# Mutating an antibody Fv against protease inhibitor Inh

The starting design is an antibody Fv that finds no reliable seat on its modelled target, protease inhibitor Inh from Paraburkholderia tuberum. All structures and effects here come from comparing computed complexes, not from measurement.

Target: MLKPLCPALIIYLIATTCSATGITATPSSFNGKWTVTDVVGYSDVSGGIPEAKRLLGKVLSISTGQIEFAGDRCRPHGGFNVRTVNTAPKLKDYYGINLEDTGLPPKTLLLDSDNCAAVFRMDAHRVEFGWNGVIVRAVKP

Starting design: VH: EVQLQQSGPELEKPGASVKISCMASGYTFTSYDMNWVKQSNGKSLEWIGNIFPRSGKTRYNQKFKDKATLTVDKSSSTAYMQLKSLTSEDSAVYYCARMYDRRDALNDDDYWGQGTSVTVSS VL: DIVMTQSPATLSVTPGDRVSLSCRASQSIDDSLHWYQQKSHESPRLLIKYAYNTGIPSRFSGSGSGSDFTLSINSVEPEDVGVYYCQNNYINRYTFGSGTKLEIK

Numbering is sequential along each chain, and Fv residues are labelled heavy or light. Each design is compared with the incumbent, the best so far.

## Heavy L106Y and light S32A

Heavy L106Y with light S32A is predicted to impair binding. CDR-H3 gains an aromatic ring and CDR-L1 loses a hydroxyl, but the pose stays too uncertain to assign contacts.

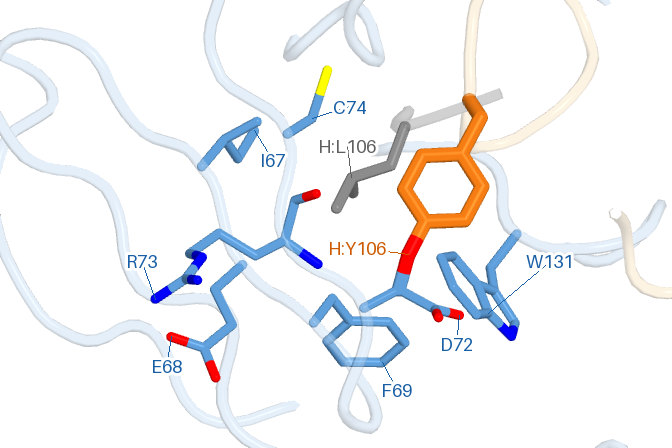
Heavy L106Y near target I67, F69 and W131, with the old side chain gray, the new one orange and target residues blue. The close-ups each come from a single predicted structure, whose polar contacts are dashed; some don't hold up in repeat predictions, and the text doesn't count them.

## Heavy R103V

Heavy R103V is disfavored by the calculation. A long, positive CDR-H3 side chain becomes short and hydrophobic, and neither version docks reliably enough to show why that matters.

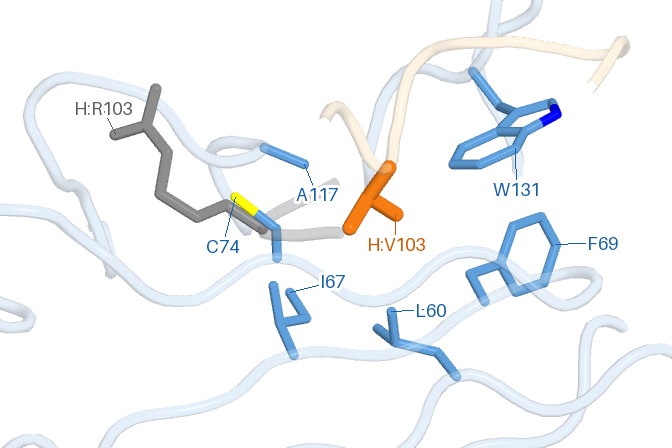
Heavy R103V near target I67, F69 and W131, with the old binder overlaid on the new pose.

## Light D30T and Y52F

With light D30T and Y52F, predicted affinity decreases. Removing a CDR-L1 charge and a CDR-L2 hydroxyl leaves the placement unresolved.

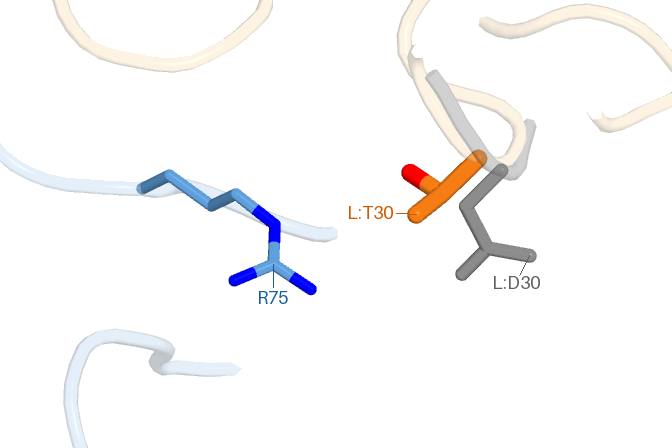
Light D30T near target R75, with the old binder overlaid on the new pose.

## Heavy S31L, F52Y and A105Y

Heavy S31L, F52Y and A105Y together are expected to reduce affinity. All three heavy CDRs gain bulk without settling on the target, and no single mutation can be blamed.

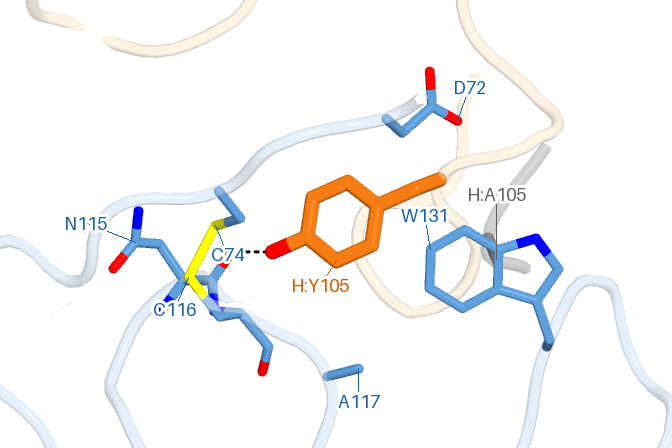
Heavy A105Y near target C74, A117 and W131, with the old binder overlaid on the new pose.

## Light Y50D and Y90K

The calculation disfavors light Y50D with Y90K. Tyrosines in CDR-L2 and CDR-L3 become charged residues, which are costly to bury, though the uncertain pose cannot confirm that explanation.

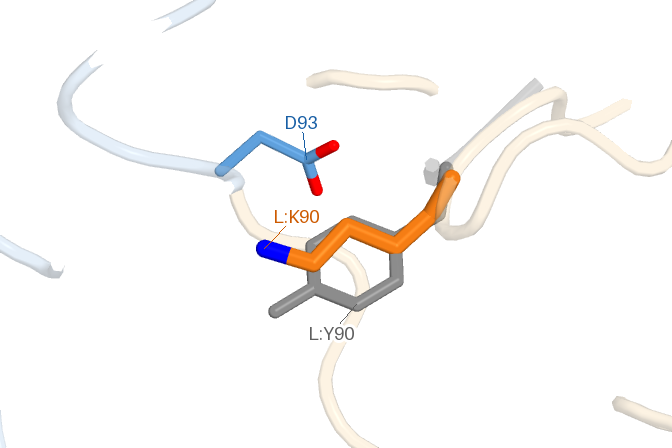
Light Y90K near target D93, with the old binder overlaid on the new pose.

## Heavy F52M and R59Y

Heavy F52M with R59Y is predicted to impair binding. CDR-H2 trades a ring for a flexible chain and a charge for a ring, with no dependable contacts before or after.

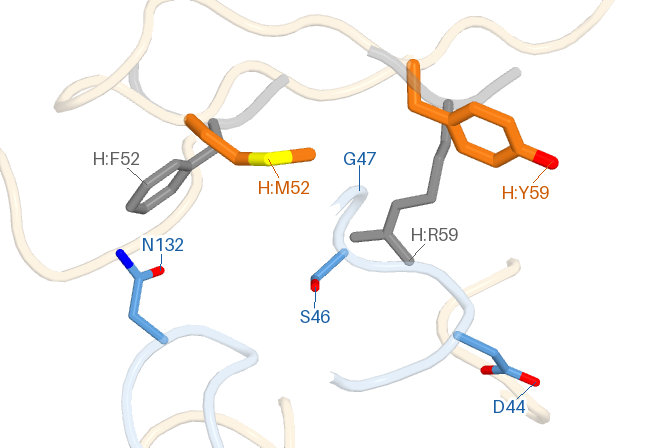
Heavy F52M and R59Y near target D44, S46, G47 and N132.

## Heavy R59S, R103Q and A105V

For heavy R59S, R103Q and A105V, predicted affinity decreases. CDR-H2 and CDR-H3 each lose a positive charge, the latter gains a branched side chain, and docking remains ambiguous.

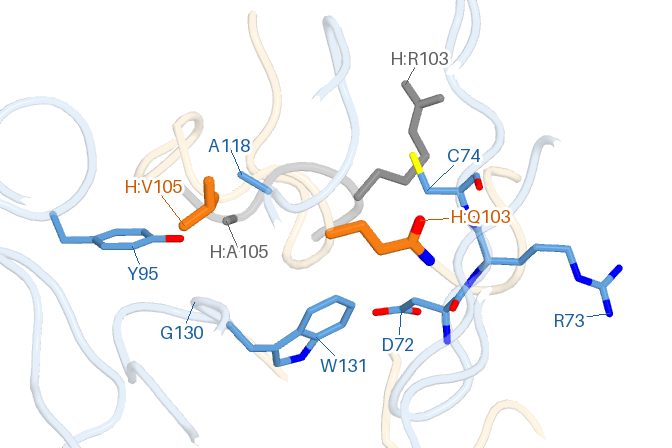
Heavy R103Q and A105V near target C74, Y95 and W131, with the old binder overlaid on the new pose.

## Heavy R102G and D104P

Heavy R102G plus D104P is expected to reduce affinity. Glycine loosens a backbone and proline restricts it, so CDR-H3 may change shape, but no trustworthy pose emerges.

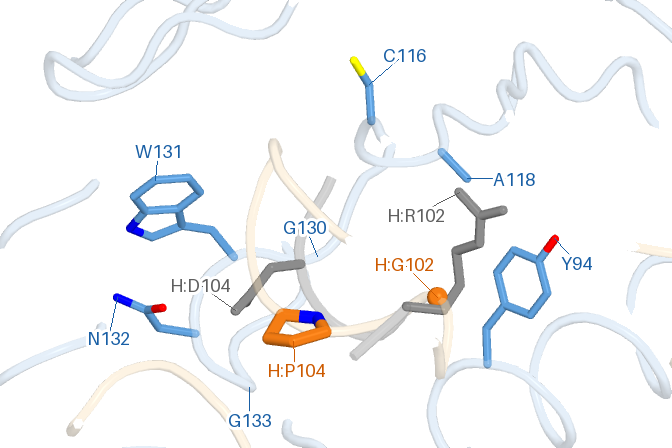
Heavy R102G and D104P near target Y94, W131 and N132.

## Heavy S31A and Y32F

Heavy S31A with Y32F is disfavored by the calculation. Both remove CDR-H1 hydroxyls, and the model is too unsure to name any lost partners.

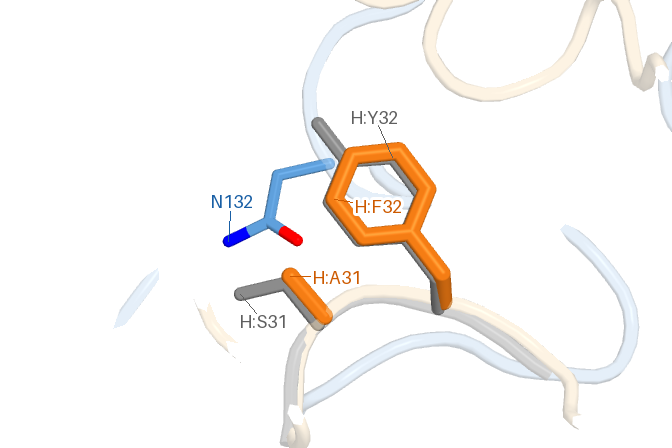
Heavy S31A and Y32F near target N132, with the old binder overlaid on the new pose.

## Heavy R103M, A105G and L106I

Heavy R103M, A105G and L106I are predicted to impair binding. CDR-H3 loses a charge and changes its hydrophobic surface, still without a defined fit. The starting design remains the incumbent.

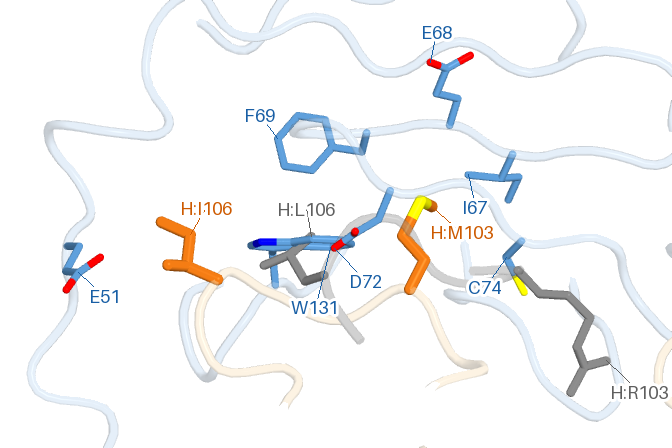
Heavy L106I and R103M near target I67, F69 and W131, with the old binder overlaid on the new pose.

## Heavy D101S

Heavy D101S is expected to enhance affinity, and becomes the incumbent. The Fv now adopts a pose with readable contacts, yet the serine itself makes no consistent contact with the target. The effect is presumably indirect: losing the negative charge may reshape CDR-H3 or ease its approach to an acidic surface.

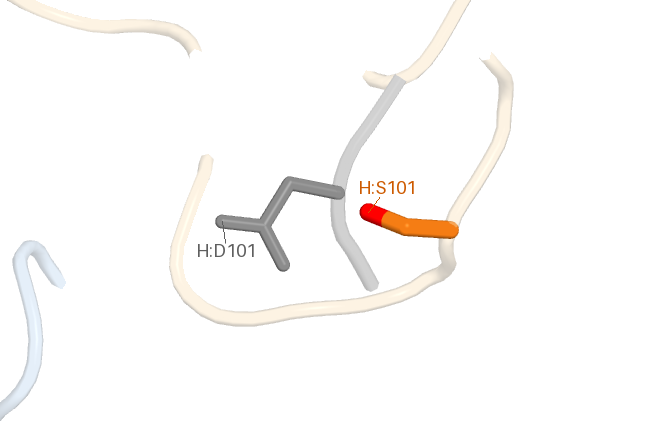
Heavy D101S, with no target residue close enough to draw.

## Heavy N107Y with light S32G and Y52L

With heavy N107Y, light S32G and light Y52L, predicted affinity decreases sharply. In the incumbent, heavy N107 in CDR-H3 hydrogen bonds to the target R73 backbone and rests against target C74. Light S32 hydrogen bonds to target D93, while light Y52 does so to target R83 and D112 and also lies against R83.

The mutant loses its defined pose. Glycine and leucine cannot make those side-chain bonds, and tyrosine may be too large for the asparagine's place, but their effects cannot be separated.

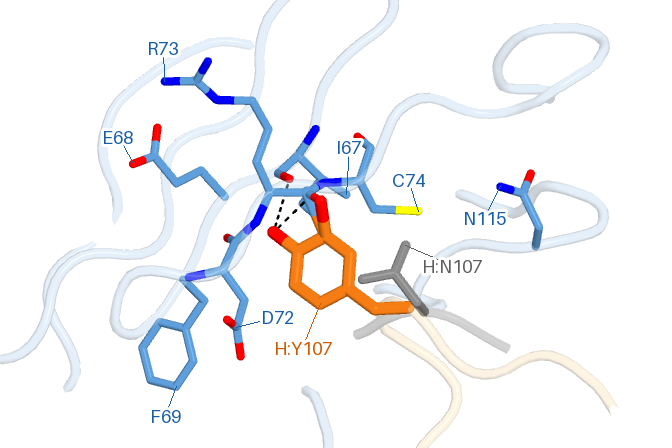
Heavy N107Y near target F69, R73, C74 and N115.

## Heavy R102F

Heavy R102F is strongly disfavored by the calculation. This CDR-H3 arginine forms a salt bridge with target D112, hydrogen bonds to the target backbone at S113 and C116, and lies against target Y94 and A118. With phenylalanine, no reliable pose remains. A ring offers packing but neither charge nor hydrogen-bond donors, so the polar interactions probably anchor this pose.

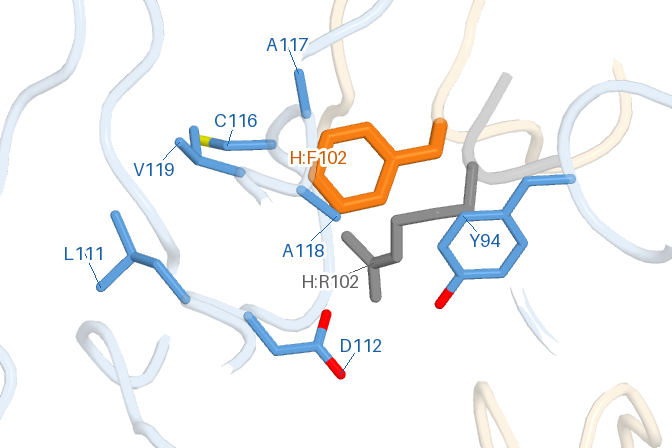
Heavy R102F near target Y94, D112 and A118, with the variant overlaid on the earlier design's pose.

## Heavy D33R with light K49Y and Y90F

Heavy D33R, light K49Y and light Y90F are predicted to improve binding, and all carry forward. In CDR-H1, heavy D33 only grazes target V45, whereas arginine hydrogen bonds to its backbone and packs against it and target N132. Length and the ability to donate hydrogen bonds plausibly suit these loops.

In the framework, light K49Y keeps the packing on target D114 but gives up a hydrogen bond to its backbone. In CDR-L3, light Y90F trades packing on target K92 and D93 for a glancing contact with D93.

The pose also shifts. New hydrogen bonds join the heavy S31 backbone to target N132, heavy Y32 to target D72, and heavy K57 to the target S46 backbone. Heavy R102 loses its bonds to target D112 and S113, and heavy R103 loses its bond to the target Y94 backbone. The credit belongs to the combination.

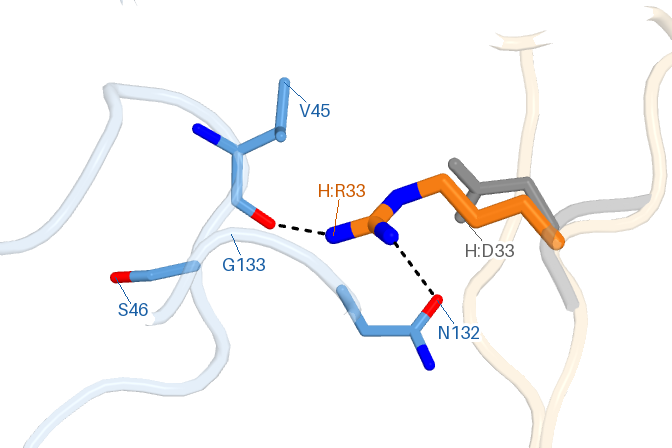
Heavy D33R near target V45, S46 and N132, with the old binder overlaid on the new pose.

## Heavy F52Y and light T54S

With heavy F52Y and light T54S, predicted affinity increases, and both are kept. In CDR-H2, heavy F52 packs against target E51, W131 and N132. Tyrosine loses the W131 contact, keeps the others and adds a hydrogen bond to E51, whose carboxylate is a natural partner for a hydroxyl. Light position 54 in CDR-L2 has no lasting contact either way. Elsewhere, heavy N107 regains its bond to the target R73 backbone, and light Y49 settles against target N115.

The new hydroxyl is the likelier contributor, but it is not tested alone. Heavy F52Y also appears in an earlier disfavored design, with different partners and background.

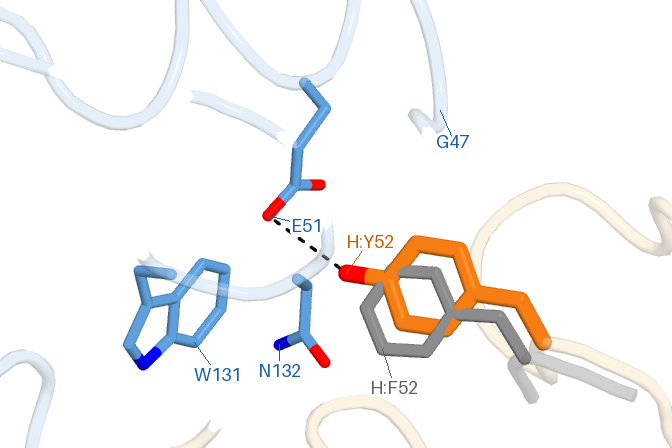
Heavy F52Y near target G47, E51, W131 and N132.

## What the predictions favor

The best design carries heavy D33R, F52Y and D101S with light K49Y, T54S and Y90F. Its predicted affinity is far above that of the start, although the modelled interface is only moderately certain.

Final design: VH: EVQLQQSGPELEKPGASVKISCMASGYTFTSYRMNWVKQSNGKSLEWIGNIYPRSGKTRYNQKFKDKATLTVDKSSSTAYMQLKSLTSEDSAVYYCARMYSRRDALNDDDYWGQGTSVTVSS VL: DIVMTQSPATLSVTPGDRVSLSCRASQSIDDSLHWYQQKSHESPRLLIYYAYNSGIPSRFSGSGSGSDFTLSINSVEPEDVGVYYCQNNFINRYTFGSGTKLEIK

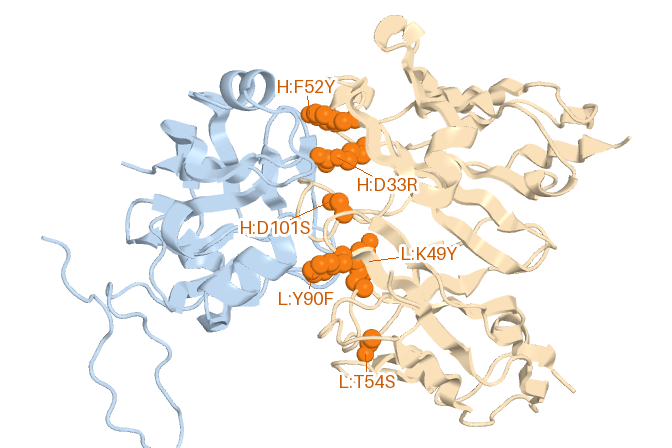
The final complex, with the target pale blue, the binder pale orange and side chains that differ from the start as orange spheres.

CDR-H3 carries much of the interface, and the predictions favor arginines facing the target's acidic residues. Heavy R102 now pairs with target D93, while heavy R103 takes over target D112, the S113 backbone and the packing on Y94 and A118. Hydrophobic heavy L106 lies against target I67, F69 and their neighbours. Small polar side chains flank it: heavy D104 bonds to the target backbone at N132 and G133, heavy N107 to that of R73, and heavy D109 to target H77 and N115.

Around this loop, the model favors hydrogen-bond donors. Heavy R33 reaches target V45 and N132, heavy T28 and Y32 meet target D72, and heavy Y52 meets target E51, which also forms a salt bridge with heavy R54. Light Y49 supplies a ring against target H77, D114 and N115. Many of these preferences are read from the pose rather than from isolated mutations.

The single mutations argue against aspartate at heavy 101, phenylalanine at heavy 102 and valine at heavy 103. Combined mutations suggest caution about bulk at heavy 107 and about stripping CDR hydroxyls. Like charges are also probably best kept apart, and they still sit close where light D31 meets target D93 and heavy R54 meets target R54.